The target is a LppP/LprE lipoprotein from Corynebacterium, and the binder is a 65-residue minibinder.

Target sequence: MAPAATSTTKEDTDTQQDETPSTSAAREEKTTRPVPPNVLLDDEEPAPKTEAAPEPDTSCGSGDAQSAFAQGVSQVPLWGTIGWELFDPSGYDPCASLSWETLMVEGGSSSSPFHIMLFNHGEYLGTATAKPYGFAPTIERVSDSEIAVTYHWPREGEGNANRSGTTDAGFRWDETQQKVIMSGDVPPTA

Starting binder: QFYFLNLPDGDPNTYMRYFMQILDYFADGDNSDEAREMYEYLRDILREKYSDEDIEAIEDFFLGR

Structure prediction before any mutation:
Amino acid sequence: MAPAATSTTKEDTDTQQDETPSTSAAREEKTTRPVPPNVLLDDEEPAPKTEAAPEPDTSCGSGDAQSAFAQGVSQVPLWGTIGWELFDPSGYDPCASLSWETLMVEGGSSSSPFHIMLFNHGEYLGTATAKPYGFAPTIERVSDSEIAVTYHWPREGEGNANRSGTTDAGFRWDETQQKVIMSGDVPPTA
Amino acid sequence: QFYFLNLPDGDPNTYMRYFMQILDYFADGDNSDEAREMYEYLRDILREKYSDEDIEAIEDFFLGR
């Protein structure tokens, strides 16, 4: 019986709302006294800020993660005769110099083979490694052009669910060479 | 207890997913008689589409061989 969970309500009322609203934010972002104008508007109505215009996305590809997977997956070599399904689209970003999507072999599980598709501004570049590796990798963005990948594998004597082995790799888009540069290692495999 | 009554008639990818799930159970040390019966059943079905070499590669991959 655990319905008596304590909620974290105190943080929920962060009142910098606004709306920005403004911030409003004000109370939001802005309550300091040196500003004579009535900038707070509700505590932050922003502001009236006009947007600076950084350039908007001059290098973004079109389409979403599913369409990028669909257009690229035919270039991923089969595993034996078995194809690939999209496992995790969350790393796709058509505006980034490097982004990714994780594939799992069709019919697979978290222990089965995985591949990582890589993209530059939405254009498919190939898989991060020539071979797939078992177990879903953990992937984190390091920068617009670089990701860190942790592969997982069972040490001797471990079952697949208790795997504790890790191997770290990095992948970085090199604009001068127009290719991805790998650092680190690939996991041990059969 | 592992029940087979809800195993759908499916395409080969559906049977492969169940096969890989059972291999995961074996790799984690689960070895009930019911899981072994399902393993043999699915393996026989998969041999109608996949070569023995593909099936053995899957088994080797999941069982760390």

The site consists mostly of target loops, spanning Trp79 to Ile82, the glycine- and serine-rich stretch from Glu106 to Ser112, Gly134 and Phe135, and Gly159 to Ala161. Strands contribute Glu85, Val105 and Pro113. The starting binder meets this surface mainly through Asn13, Arg17, Met20, Asp24 and Asp28 of helix 1 and Ile58, Phe61 and Phe62 of helix 3.

All structures and effects described here come from computation, not from experiment. Each variant is built on and compared with the reference, the best design so far, which is initially the starting binder.

## Variant 1: F61Y

With F61Y, the binder is predicted to bind more weakly. Its Phe61 rests against target Trp79, Ser112, Pro113 and Gly134. Tyrosine adds only a hydroxyl group, yet the variant cannot be placed reliably on the target, so the cause remains unclear.

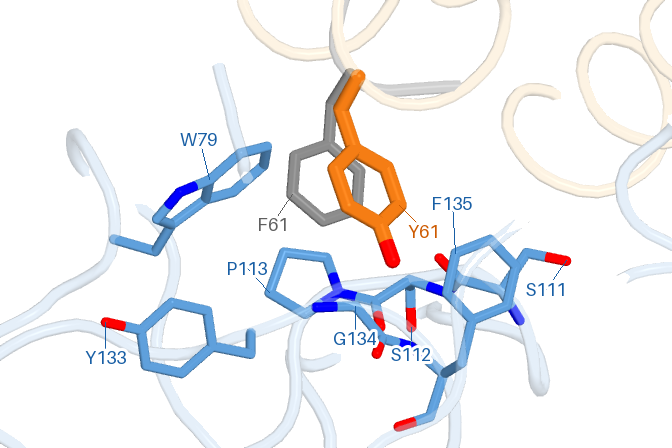
F61Y is overlaid on the earlier pose near target Trp79, Ser112, Pro113 and Gly134, with the old side chain gray, the new one orange and target residues blue. Only one of the repeated predictions is pictured each time, with dashes for its possible hydrogen bonds; some don't hold up in repeat predictions, and the text doesn't count them.

## Variant 2: F61W

F61W leaves predicted affinity about the same. Tryptophan keeps the packing against target Trp79, Ser112 and Pro113, exchanges Gly134 for Tyr133, and hydrogen-bonds to the Ser111 backbone, while binder Phe62 loses contact with that serine. The site appears to accommodate a larger ring without net benefit, and Phe61 stays.

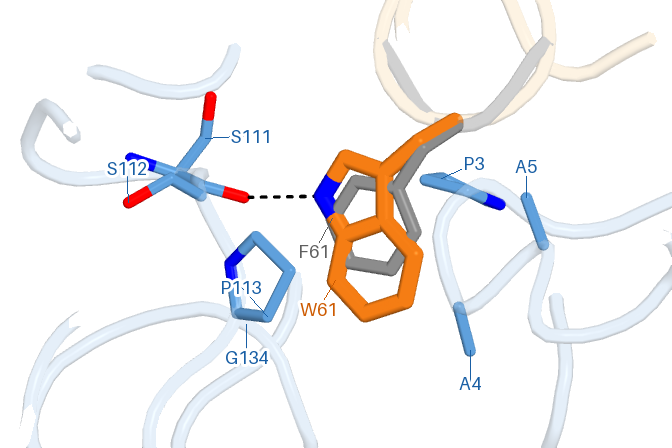
F61W is shown near target Ser111, Ser112 and Pro113, with the old binder overlaid on the new pose.

## Variant 3: D54N

The helix 3 mutation D54N is computed to be unfavorable. Binder Asp54 only grazes target Gly80 and Thr81, but the asparagine variant has no dependable pose. Because the two side chains are similar in size, the negative charge may matter here.

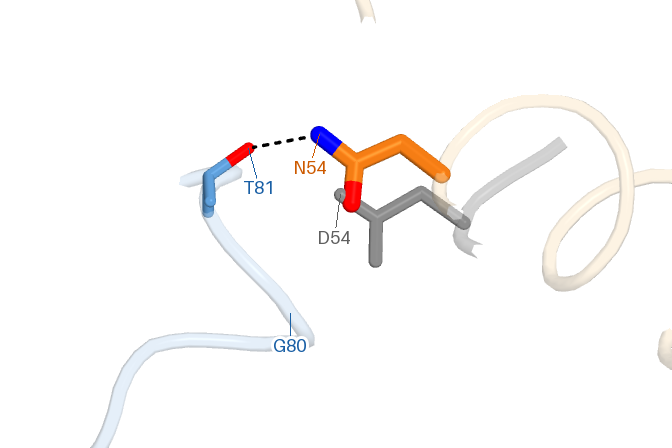
D54N is shown beside target Gly80 and Thr81.

## Variant 4: D54P

Predicted affinity also falls with D54P, and the binding geometry is again uncertain. Proline removes the carboxylate near target Thr81 and restricts the binder's backbone, either of which could contribute. Asp54 is retained.

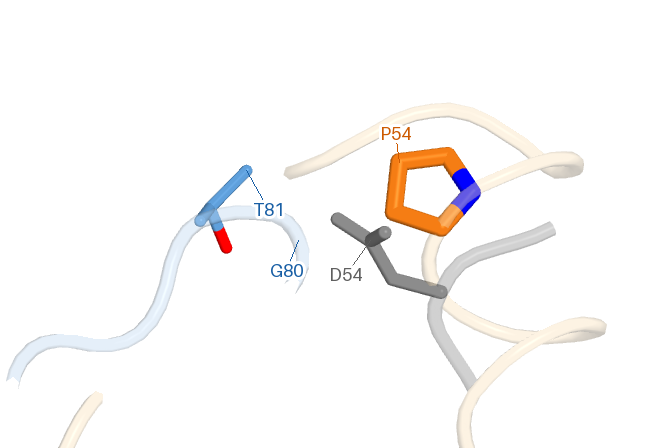
D54P is shown next to target Gly80 and Thr81.

## Variant 5: D60E

The D60E variant is predicted to bind more tightly and becomes the reference. Neither acid makes a lasting target contact from this helix 3 position. However, the binder's terminal Arg65 now hydrogen-bonds to the backbone of target Ser111 and lies against Phe135. The benefit is probably indirect, perhaps reflecting glutamate's greater preference for helices.

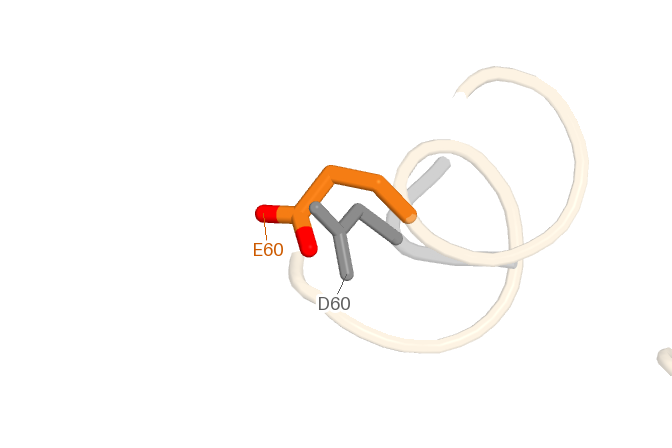
D60E is shown with no target residue near enough to draw.

## Variant 6: F62Y

F62Y is expected to reduce affinity and is set aside. Binder Phe62 sits against target Ser111 and Ser112, whereas the tyrosine variant yields no trustworthy arrangement. The contacts do not reveal why the hydroxyl is unfavorable in this background.

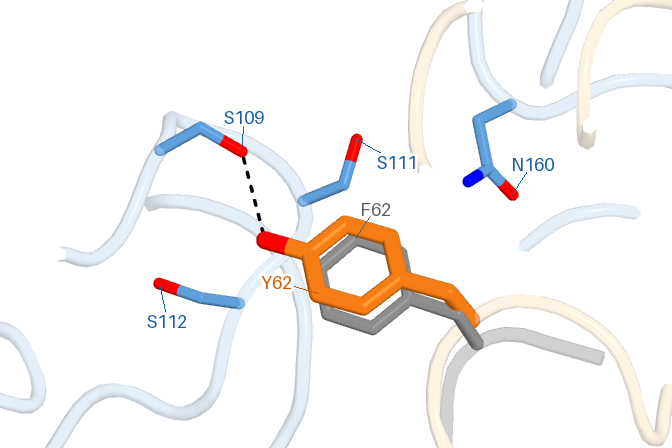
F62Y is shown among target Ser109, Ser111, Ser112 and Asn160.

## Variant 7: A57L, I58E, R65A

Combining A57L, I58E and R65A makes the design less likely to bind, by the model. In the reference, binder Ala57 brushes target Trp79, Ile58 packs against target Trp79 and Ile82, and Arg65 reaches target Ser111 and Phe135. The variant has no reliable pose. Placing a charge against hydrophobic residues and removing the arginine are both plausible costs, but their effects cannot be separated.

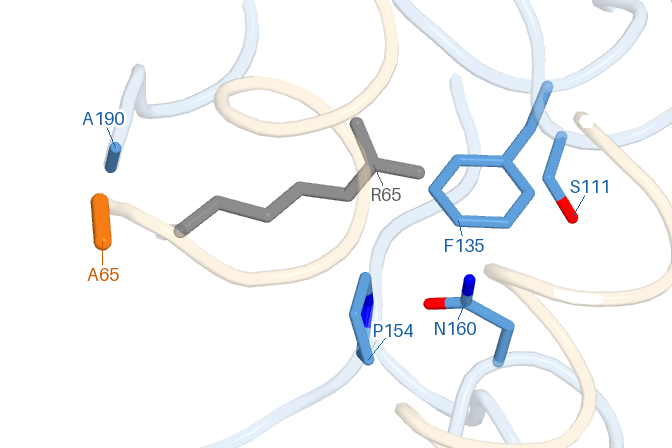
R65A is overlaid on the earlier pose near target Ser111, Phe135 and Asn160.

## Variant 8: N13K, M20H, A57L

Predicted affinity rises with N13K, M20H and A57L, and all three are carried forward. Binder His20 keeps methionine's contact with target Gly108, adds Gly107 and hydrogen-bonds to Ser112. Binder Leu57 packs against target Trp79, which alanine hardly reached. Binder Lys13 only skims target Glu85 and Gly107, where asparagine had packed against the glycine, and binder Arg65 loses its contacts. Either the new hydrogen bond or better coverage of the tryptophan could help, but no mutation is tested alone.

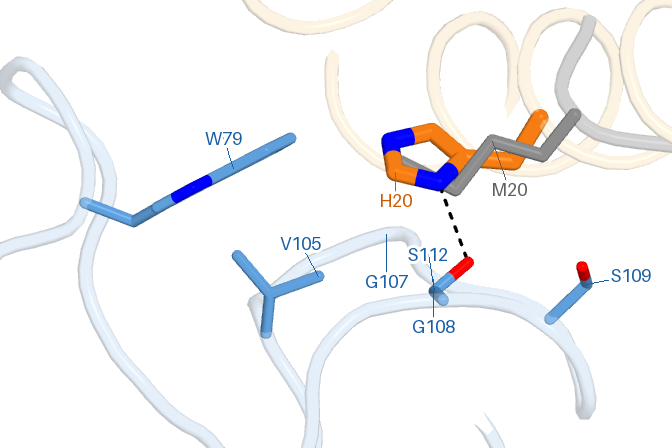
M20H is shown with target Trp79, Gly107, Gly108 and Ser112.

## Variant 9: R17E, D28T, I58T

The variant carrying R17E, D28T and I58T is predicted to bind more weakly. Binder Glu17 still touches target Gly107 but loses arginine's salt bridge to Glu85 and the hydrogen bonds to the Gly107 and Gly108 backbone. Binder Thr28 gives up aspartate's bonds to the backbone of target Asn160 and Ala161, and binder Thr58 scarcely reaches target Trp79. Polar and hydrophobic contacts erode together, so no single loss can be blamed.

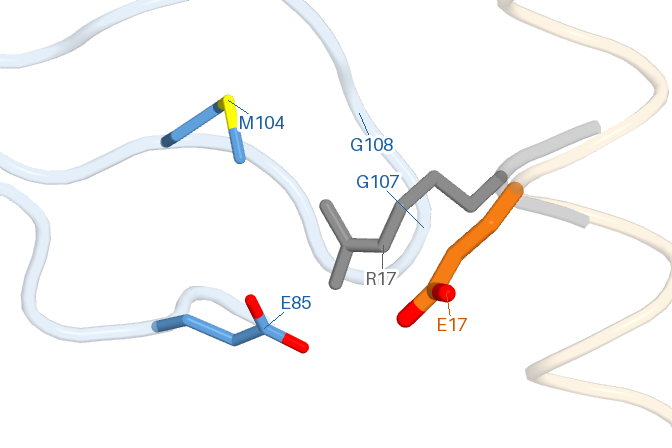
R17E is shown near target Glu85, Gly107 and Gly108.

## Variant 10: R17H

R17H is expected to enhance affinity and joins the reference. Binder His17 forfeits the salt bridge to target Glu85, but preserves the hydrogen bonds to the Gly107 and Gly108 backbone and adds packing against Ser109. This suggests that fitting the glycine-rich loop matters more at this position than pairing charges.

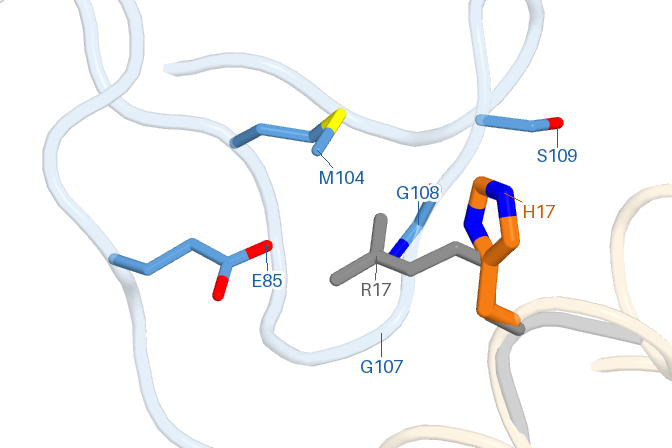
R17H is shown with target Glu85, Gly107, Gly108 and Ser109.

## Variant 11: F61Y, F62Y

Together, F61Y and F62Y are computed to be favorable, giving a new reference. Binder Tyr61 keeps the ring contacts with target Trp79, Ser112 and Pro113 and hydrogen-bonds to the Ser111 backbone. Binder Tyr62 trades packing against target Ser111 and Ser112 for a hydrogen bond to Ser109. Meanwhile, binder His17 loses contact with target Ser109, and binder His20 loses its bond to target Ser112.

Each tyrosine was unfavorable alone in an earlier reference. The intervening mutations may have changed how the hydroxyls meet the serine-rich loop.

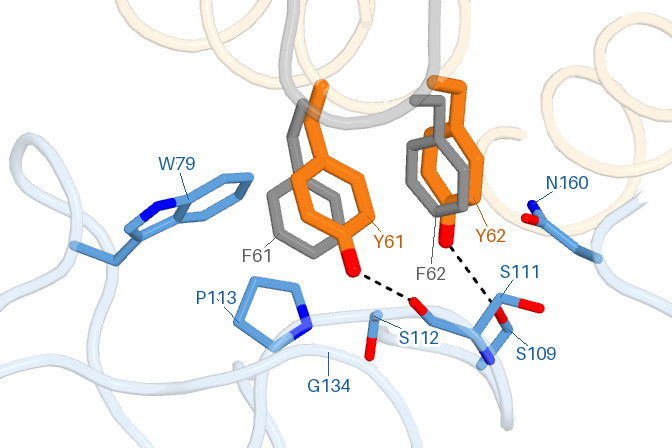
F61Y and F62Y are shown with target Trp79, Ser109, Ser111, Ser112 and Pro113.

## Variant 12: Y61F

The reversion Y61F has little effect on predicted affinity, so Tyr61 stays. Phenylalanine loses the hydrogen bond to target Ser111 but retains the packing and adds Gly134. The ring therefore seems more important than its hydroxyl, which points to binder Tyr62 as the likelier source of the preceding gain.

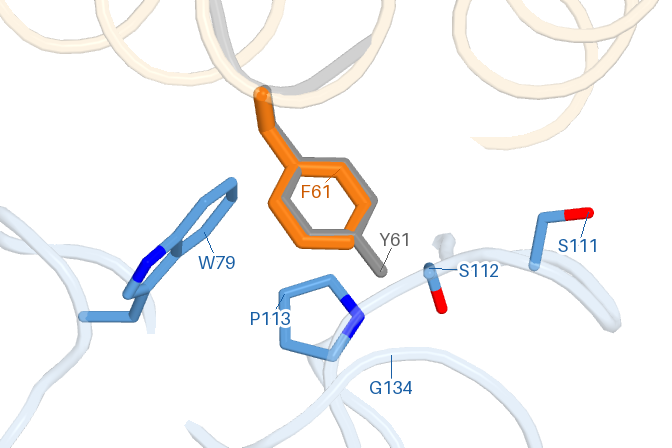
Y61F is shown near target Trp79, Ser111, Pro113 and Gly134, with the old binder overlaid on the new pose.

## Variant 13: H17R

H17R is computed to be roughly neutral, and His17 is kept. Arginine restores the salt bridge to target Glu85, while both residues bond to the backbone of target Gly107 and Gly108. Histidine's earlier advantage may have depended on its contact with target Ser109, which the reference now lacks.

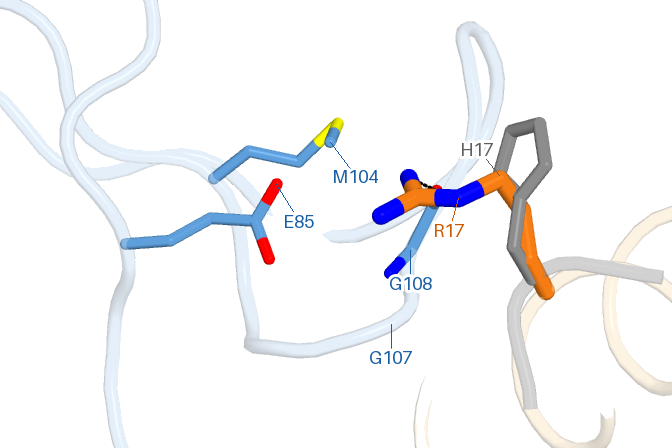
H17R is shown beside target Glu85, Gly107 and Gly108.

## Variant 14: A27E, Y62A

Predicted affinity falls sharply with A27E and Y62A. In helix 1, Glu27 makes fuller contact with target Asn160 than alanine did, but binder Ala62 cannot hydrogen-bond to target Ser109, and binder Tyr61 loses its hold on target Ser111. New contacts from binder His20 and Asp24 to the same loop do not compensate. Removing the aromatic side chain is a likely cause, although the added charge may also contribute.

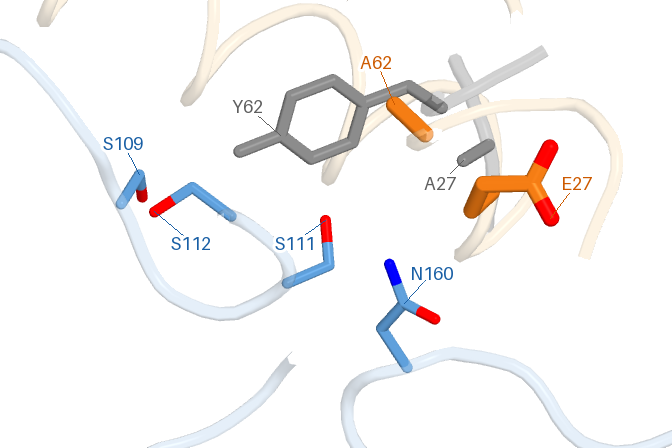
Y62A and A27E are shown with target Ser109, Ser111, Ser112 and Asn160.

## Variant 15: H20L, D24S, D54T

With H20L, D24S and D54T, the design is predicted to bind much more weakly. Binder Ser24 preserves the hydrogen bonds to target Ser111 and Asn160, and binder Thr54 those to target Thr81. Binder Leu20, however, makes only glancing contacts where histidine lay against target Gly108.

The pose also shifts. Binder Lys13 loses the salt bridge to target Glu85 that it forms in the reference, Met16 leaves target Gly107, and His17 loses its backbone bond to that glycine. Conserving local hydrogen bonds is apparently insufficient when helix 1 is less well seated.

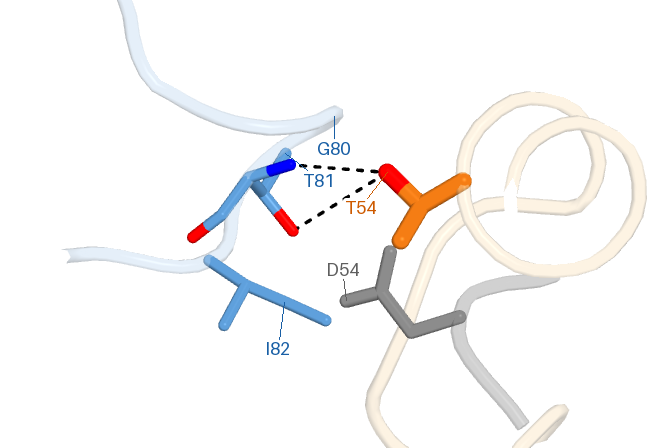
D54T is shown against target Gly80, Thr81 and Ile82.

## Variant 16: D24L, D28N, D54E

The combination of D24L, D28N and D54E is expected to reduce affinity greatly, and no convincing pose emerges. All three binder aspartates form hydrogen bonds in the reference: Asp24 to target Ser111 and Asn160, Asp28 to the backbone of target Asn160 and Ala161, and Asp54 to target Thr81. The mutations respectively remove polarity, remove charge and lengthen the side chain, any of which might disrupt these bonds.

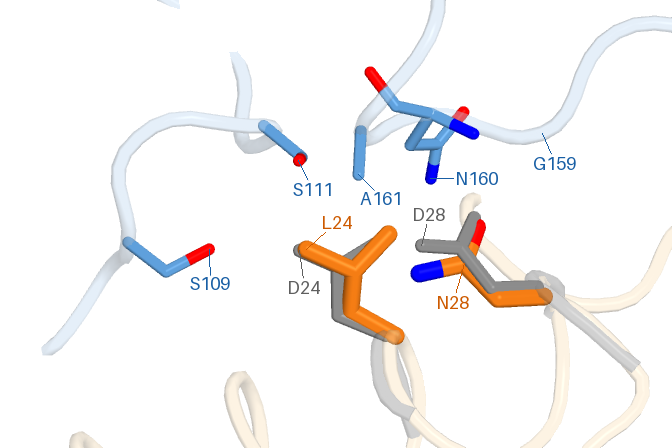
D28N and D24L are overlaid on the earlier pose near target Ser111, Asn160 and Ala161.

## Variant 17: D24F, I58K, Y62L

D24F, I58K and Y62L leave the design far less likely to bind, by the model. Binder Phe24 and Leu62 lack the polar groups that bonded to the target's serine-rich loop, and Lys58 puts a charge where isoleucine met target Trp79 and Ile82. With simultaneous mutations and no well-defined pose, these explanations remain tentative.

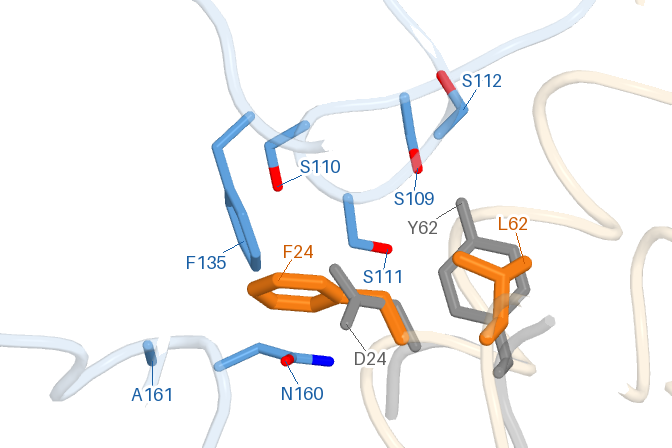
D24F and Y62L are shown with target Ser109, Ser111, Ser112 and Asn160.

## The final design

Variant 11 is the best overall, carrying N13K, R17H, M20H, A57L, D60E, F61Y and F62Y. It is predicted to bind much more tightly than the starting binder, and its interface is modelled with confidence.

Final sequence: QFYFLNLPDGDPKTYMHYFHQILDYFADGDNSDEAREMYEYLRDILREKYSDEDIELIEEYYLGR

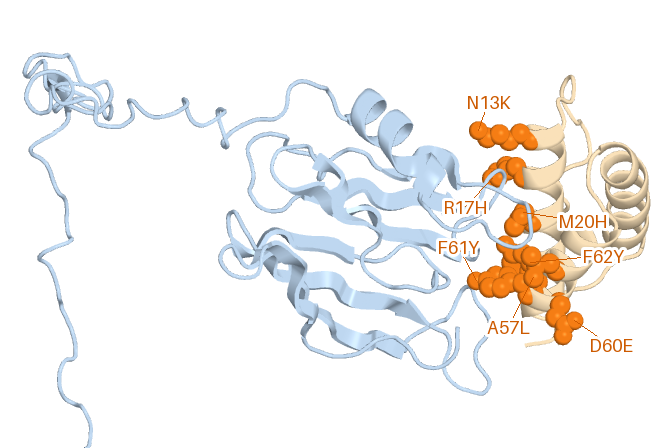
The final complex shows the target in pale blue and the binder in pale orange, with side chains that differ from the start as orange spheres.

## What the target wants

On binder helix 3, the predictions favor hydrophobic side chains around target Trp79: Leu57, Ile58 and an aromatic ring at position 61. Binder Tyr62 supplies a hydrogen bond to target Ser109, although tyrosine at 61 or 62 is accepted only in the later background. Glutamate is preferred to aspartate at 60, despite making no steady contact.

On helix 1, they favor a close fit to target Gly107 and Gly108, provided by histidine or arginine at 17 and histidine at 20, with binder Lys13 pairing with target Glu85. Binder aspartates at 24, 28 and 54 offer short hydrogen-bond acceptors to the target loops around Ser111, Asn160 and Thr81.

The predictions argue against asparagine or proline at binder position 54. On the less direct evidence of combined mutations, they also disfavor polar or charged residues at 58, hydrophobic residues at 24, glutamate at 17 and loss of the ring at 62.